Designing a minibinder against toluene monooxygenase

The target is a bacterial toluene monooxygenase, or possibly one part of it: MNPIENAGFTHVGPVLESSETARGIVRAIQSLNPEVEIYDHGAYLRVLAPQRCVVTRIAIERTLGRTFHLPSDLECVMPSFKGQFFVNESEARWTAGNT

The starting binder is a 65-residue miniprotein: GKYEFTFIRTSAVKNLSEESIERLKSRFLKFIEKLEKEDPDPEVVEEAIEDLVNIGLPFSYRRIN

Computed backbone of the complex, before any changes:
Amino acid sequence: MNPIENAGFTHVGPVLESSETARGIVRAIQSLNPEVEIYDHGAYLRVLAPQRCVVTRIAIERTLGRTFHLPSDLECVMPSFKGQFFVNESEARWTAGNT
Amino acid sequence: GKYEFTFIRTSAVKNLSEESIERLKSRFLKFIEKLEKEDPDPEVVEEAIEDLVNIGLPFSYRRIN
């Protein structure tokens, strides 16, 4: 049954194209989401946290050592994600849903 | 590519600007094209497509050929 995975989910987060930038984003996510798991598929990194995944611009800038703009710089390295995606200039979050 | 993608607006993107949606659509398509070019293993490419279109980024797809 194809739609079961599309109708509900418990783990959420971005899929990031592997790069120095992506690894810095992952470190920032790990600092803010203690239950997060990172899966390295070579070409991309899958980030999954139970129910909610949150990352702030400031945390990303801290790990990268340079300026970082939300949403544009994140969206340039995030070919996909799981969950409902919310973003403004200060933070990005992915949340679980029941649909 | 070997796949045709159709964008579908779901609740996953309901709070995004049109600029964000266009950027995400473009990034997704460029990433799939890159995977097909750099990694010829069709199982890896299809697994990535399934992950990318499942619940999150709102595409459906079909194999062409």

The site combines an oily patch with charged neighbours. Target residues P79, F81 and F85 offer nonpolar surface, E17 and E75 are acidic, and Y44 and R46 project from a strand.

The binder meets this surface with two helices and their flanking loops. Its first helix sets R23 against target E75, R27 and K34 against target E17, and F31 against target Y44 and P79. Its second helix brings D51 to target Y44 and R46, and L52 to target V15 and S80. In an early loop, binder A12 shares a backbone hydrogen bond with target F85.

Every structure and outcome here is a computer prediction, and nothing was measured at the bench. Each trial makes one or more swaps in the best binder so far, the incumbent, and is compared with it.

Trial 1. F31Y/V53S/I55K is predicted to be damaging. In the binder's first helix, tyrosine at 31 still lies against target E17 and P79 but loses target Y44. In the second helix, lysine at 55 gives up the isoleucine's contact with target F9, while position 53 stays out of the interface. Making nonpolar side chains more polar may be the cost, though no single swap can be blamed.

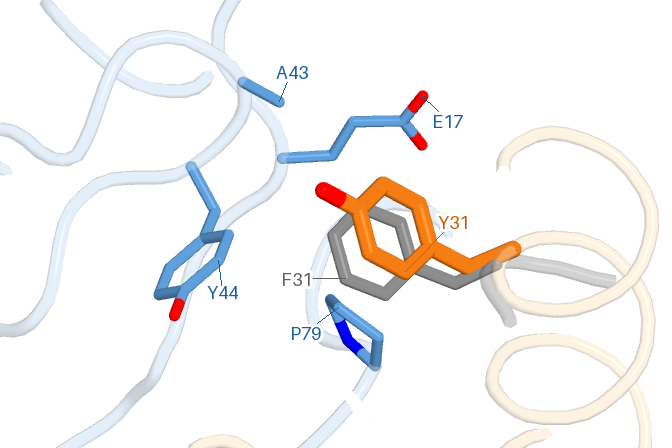
F31Y beside target E17, A43, Y44 and P79, with the old side chain gray, the new one orange and target residues blue. Here and below, any dashes link polar atoms that lie close in one sampled model; a bond that most other predictions lack is treated as absent in the text.

Trial 2. I55A/G56S/L57G is predicted to be tolerated, and with no gain the starting design remains the incumbent. At the end of the second helix, A55 loses target F9 but S56 picks it up. Likewise, G57 withdraws from target S80 and nearly from F81, and binder P58 takes over there. Neighbouring residues seem able to cover for each other in this stretch.

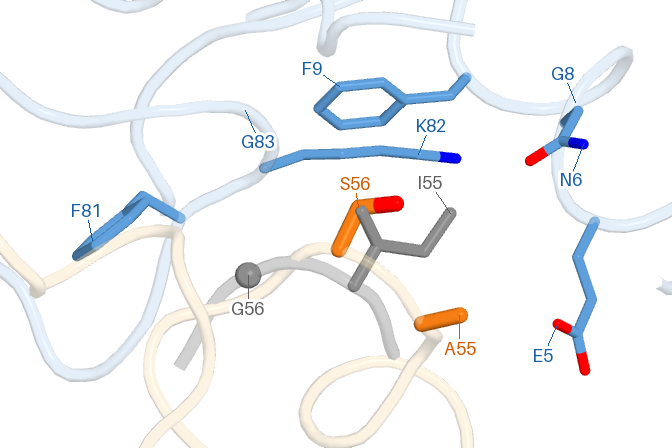
G56S and I55A with target residues including F9, F81, K82 and G83.

Trial 3. S11L/L24H/I55R comes out far behind in the prediction. The variant cannot be placed reliably on the target, so only the old contacts offer clues. Binder L24 rested against target E75 and F85, I55 lay against target F9, and S11 only grazed target Q84. Histidine and arginine may be poor substitutes for greasy side chains beside those phenylalanines.

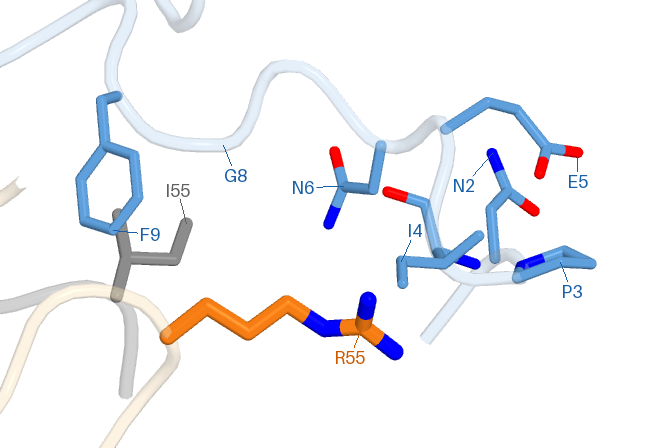
I55R near target residues including I4, E5, N6 and F9.

Trial 4. S20A/R23N/R27Y comes out level with the incumbent and is not kept. Along the first helix, A20 loses a hydrogen bond to target E75, and N23 replaces a salt bridge to that glutamate with a hydrogen bond. Y27 makes a similar trade at target E17 and spreads its ring along target C76 to P79. Neutral hydrogen bonds and broader packing apparently make up for the lost charge pairs.

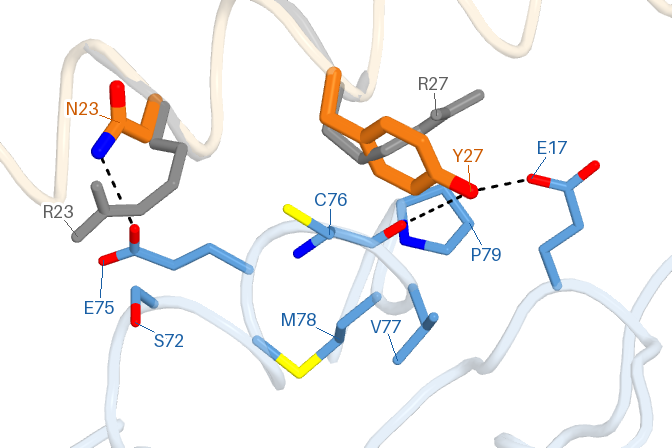
R27Y and R23N with target E17, S72 and E75 through P79.

Trial 5. P58F is predicted to be advantageous and becomes the incumbent. In the loop after the second helix, neither the proline nor the phenylalanine holds a consistent contact with the target. The gains appear elsewhere: binder V13 meets target F81, binder R23 meets target C76, and binder L52 meets target Y44. The effect looks indirect, perhaps because removing a rigid proline lets the binder settle differently.

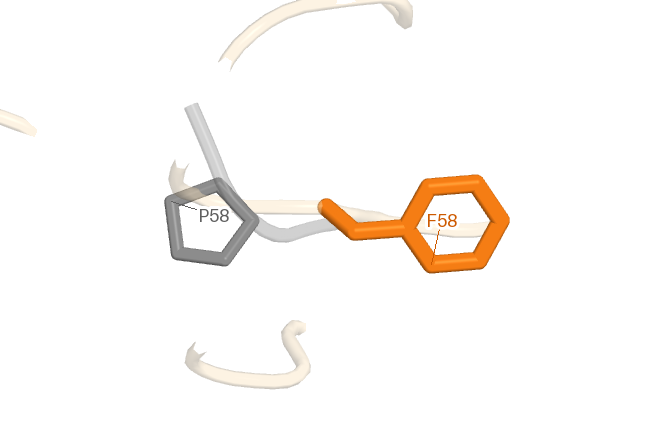
P58F, with no target residue close enough to be drawn.

Trial 6. With D51S, the design falls behind in the prediction. The aspartate, on the second helix, formed a salt bridge with target R46 and a hydrogen bond with target Y44. Serine manages only a hydrogen bond to R46, and binder L52 also slips off Y44. As a lone swap, this suggests that aspartate's reach or charge suits the spot better than a short hydroxyl.

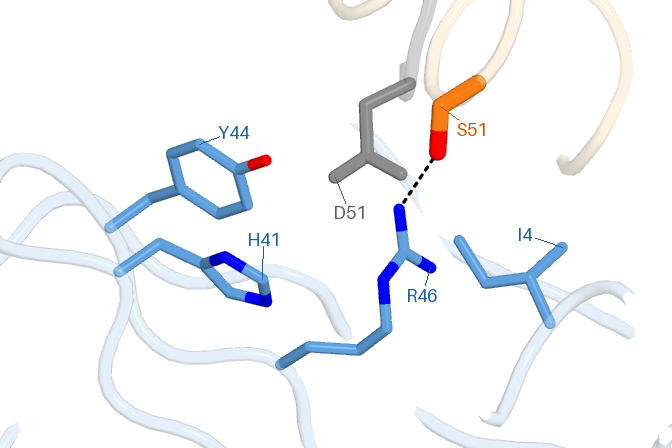
D51S among target I4, H41, Y44 and R46.

Trial 7. S20A/R27L/F31Y is predicted to be severely damaging. No dependable arrangement of the complex emerges. In the incumbent, S20 hydrogen-bonds to target E75, R27 pairs with target E17, and F31 nestles among target E17, A43, Y44 and P79. Disturbing so much of the first helix at once may be too much, although S20A was part of a tolerated set in trial 4.

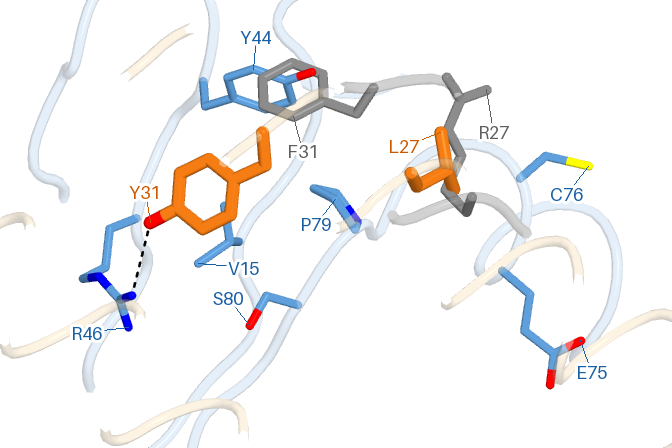
R27L and F31Y with target residues including Y44, E75, C76 and P79.

Trial 8. N15D/D51L/L57M comes out behind. Binder position 15 keeps its contact with target F86, and position 57 loses only a faint touch on target F81. The larger change is at 51, where leucine can lean on target Y44 but its side chain cannot hydrogen-bond to it or pair with target R46. Given trial 6, that is the likeliest cause.

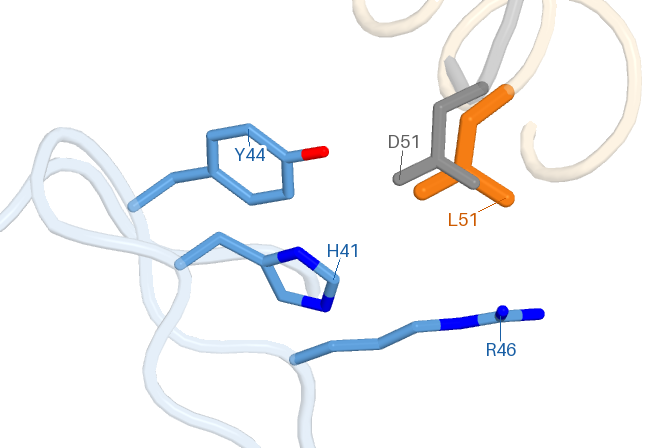
D51L next to target H41, Y44 and R46.

Trial 9. For R23K/R27L/K34R, the predicted damage is large. Binder R34 preserves the salt bridge to target E17, while L27 drops its polar bonds and lies along target C76 to P79. K23 keeps a positive charge yet hardly reaches target E75, and binder L24 loses target F85. Letting go of E75 may matter, since the asparagine of trial 4 still held it, but the swaps cannot be separated.

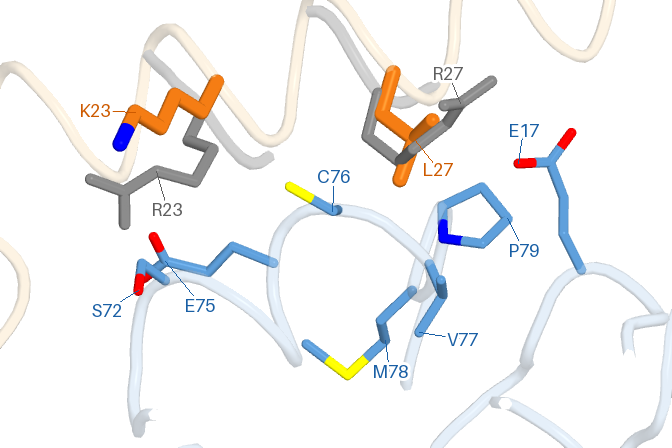
R27L and R23K alongside target E17, S72 and E75 through P79.

Trial 10. L24I/F28Y/G56R lands far behind in the prediction. The contacts do not explain it: I24 adds target M78 and F81, Y28 presses more closely on target P79, and R56 merely brushes target F9. Strain within the binder is one possibility, because beta-branched isoleucine generally suits a helix less well than leucine. Touching more of the target does not guarantee a better design.

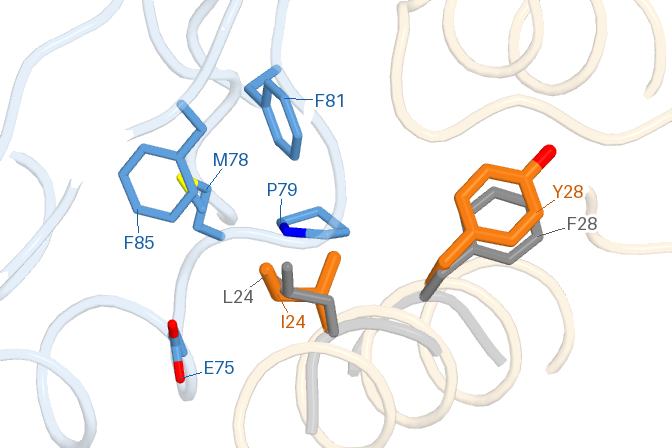
L24I and F28Y with target E75, M78, P79, F81 and F85.

Trial 11. S11E/V13T/A48I is predicted to be damaging. In the binder's early loop, E11 skims target Q84 as the serine did, while T13 largely loses the valine's contact with target F81. On the second helix, I48 gains packing against target Y44. Threonine replaces a valine methyl with a hydroxyl, plausibly a poor match for an aromatic ring, though this trial alone cannot show that.

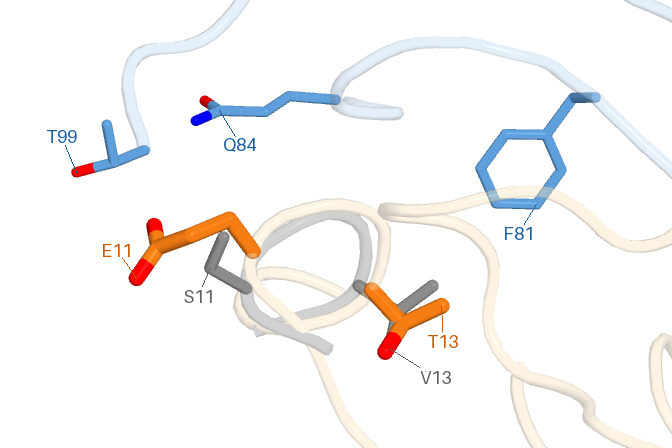
S11E and V13T near target F81, Q84 and T99.

Trial 12. A12V/F28I/L52Q is a heavily damaging combination in the prediction. Its position on the target is too uncertain to interpret. In the incumbent, L52 sits among target V15, Y44 and S80, so a polar glutamine could spoil a largely nonpolar fit. Valine at 12 might also disturb the backbone pairing with target F85, whereas binder F28 had little contact to lose.

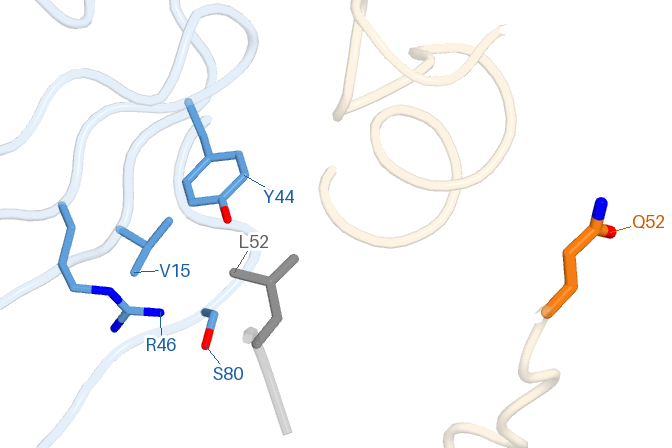
L52Q overlaid on the earlier design's pose, with target V15, Y44, R46 and S80.

Trial 13. F28Y/D51N/L52I comes out far behind. Binder N51 retains the hydrogen bonds but lacks the charge for a salt bridge with target R46. I52 keeps its backbone bond to target S80 but no longer rests against it, and Y28 closes in on target P79. These shifts look modest for so large a drop. F28Y, shared with trial 10, is also a suspect.

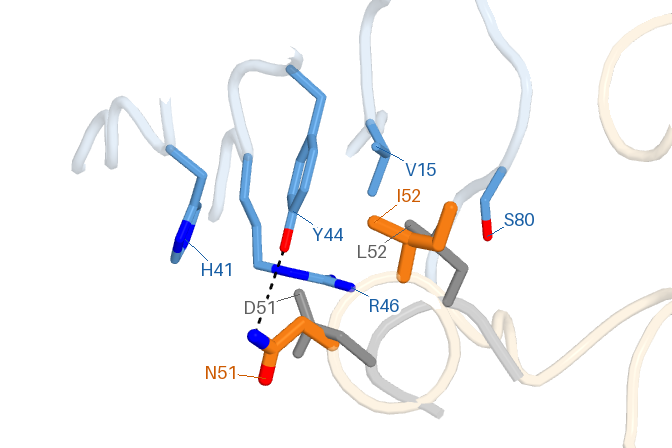
L52I and D51N with target V15, H41, Y44, R46 and S80.

Trial 14. E4K/S11E/R27A comes out ahead in the prediction, and all three swaps join P58F in the incumbent. Alanine at 27 surrenders the salt bridge to target E17 and touches only target C76. Meanwhile E11 gains a backbone hydrogen bond with target Q84, binder A12 meets target F81, and binder I55 reaches target V15 and R46. K4, on a strand, stays clear of the target. The smaller residue at 27 may let the binder reseat itself, but the credit belongs to the set.

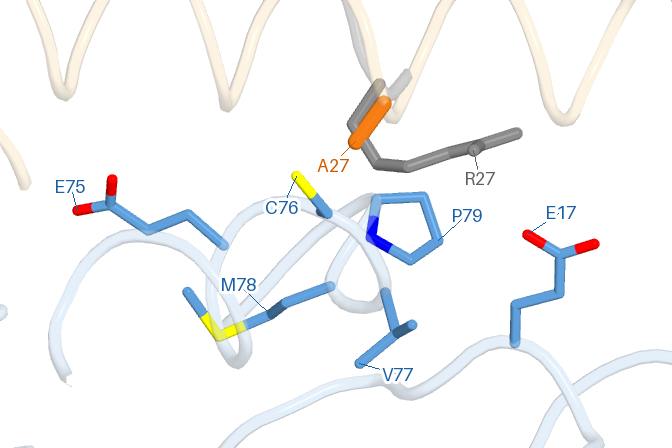
R27A facing target E17 and E75 through P79.

Trial 15. I8H/E47A/L57G is predicted to be advantageous, and this set is carried forward too. None of these positions contacts the target consistently before or after, so the interface offers no explanation. Alanine may steady the second helix, or glycine may relax the loop that follows, but both ideas are guesses.

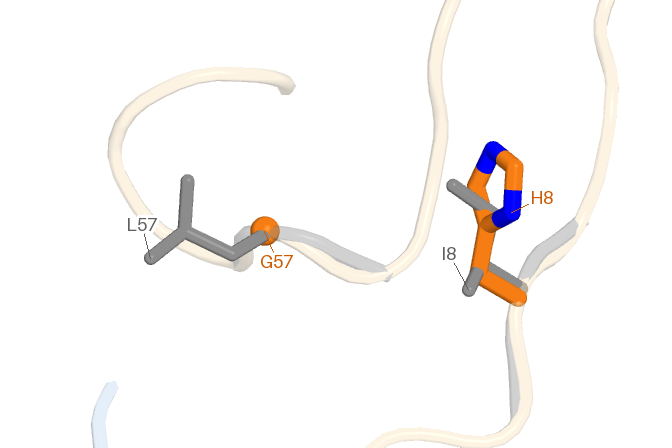
L57G and I8H, with no target residue near enough to show.

Trial 16. V13T/K30S/I49V trails the incumbent in the prediction. Binder helix positions 30 and 49 make no lasting target contact in either form, and T13 still lies against target F81. Binder N15 loses target F86, while binder G56 gains a backbone hydrogen bond to target S80. A less settled early loop is possible, but the contacts are inconclusive.

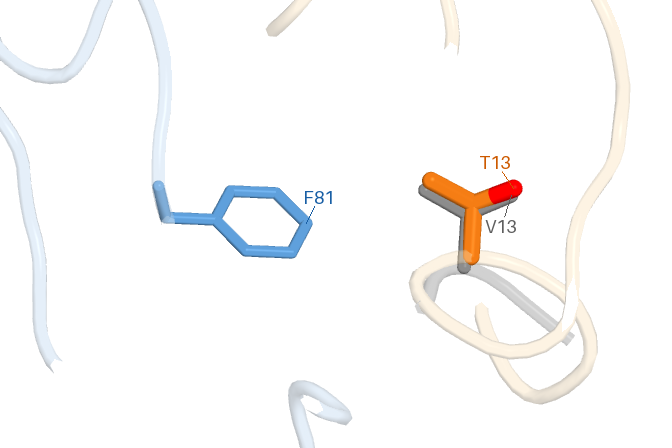
V13T beside target F81.

Trial 17. V13T alone is predicted to be damaging. The threonine only grazes target F81, and binder I55 loses that ring as well. A new hydrogen bond from binder E11 to target Q84 does not make up the difference. Valine and threonine have nearly the same shape, so polarity is the likely problem, and it may have contributed in trials 11 and 16.

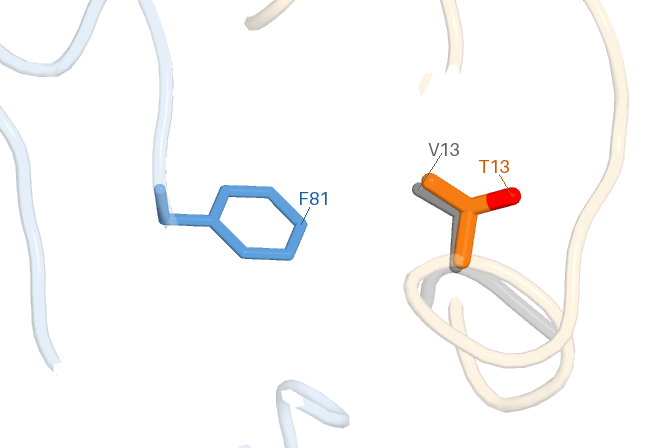
The single swap V13T and target F81.

The best design is the one from trial 15, which carries E4K/I8H/S11E/R27A/E47A/L57G/P58F. It comes out far ahead of the start in the prediction, and its interface is modelled with confidence.

Its sequence is: GKYKFTFHRTEAVKNLSEESIERLKSAFLKFIEKLEKEDPDPEVVEAAIEDLVNIGGFFSYRRIN

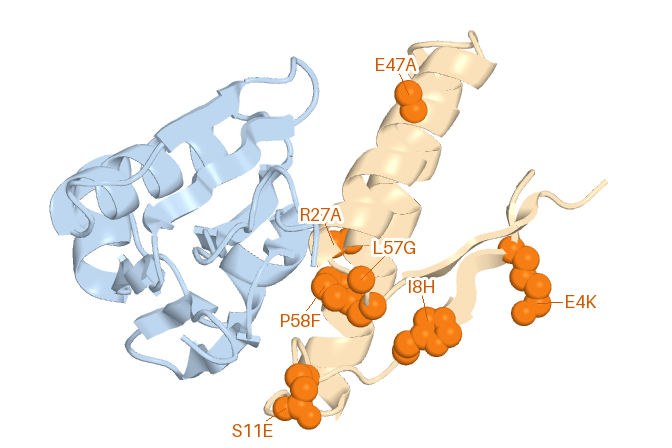
The final complex, with the target pale blue, the binder pale orange and side chains that differ from the start as orange spheres.

The predictions favor a binder that covers target F81 and its surroundings with nonpolar side chains. In the best design, A12, V13, L24, I55 and F58 all meet that ring, while F31 and L52 lie against target Y44 and P79. Single swaps support valine over threonine at binder position 13 and phenylalanine over proline at 58. Backbone hydrogen bonds at binder positions 11, 12 and 52 link to target Q84, F85 and S80 respectively.

Around that core, the favored design keeps S20 and R23 at target E75, and a positive side chain at 34 for target E17. Aspartate is preferred at binder position 51, where it hydrogen-bonds to target Y44, although its earlier salt bridge is not evident in the final model. Not every charge pair is needed, since binder position 27 can be as small as alanine.

The predictions argue most directly against threonine at 13 and serine at 51. With less certainty, because these swaps came in groups, they also discourage polar replacements at binder positions 24, 52 and 55, tyrosine at 28 or 31, and leucine at 27.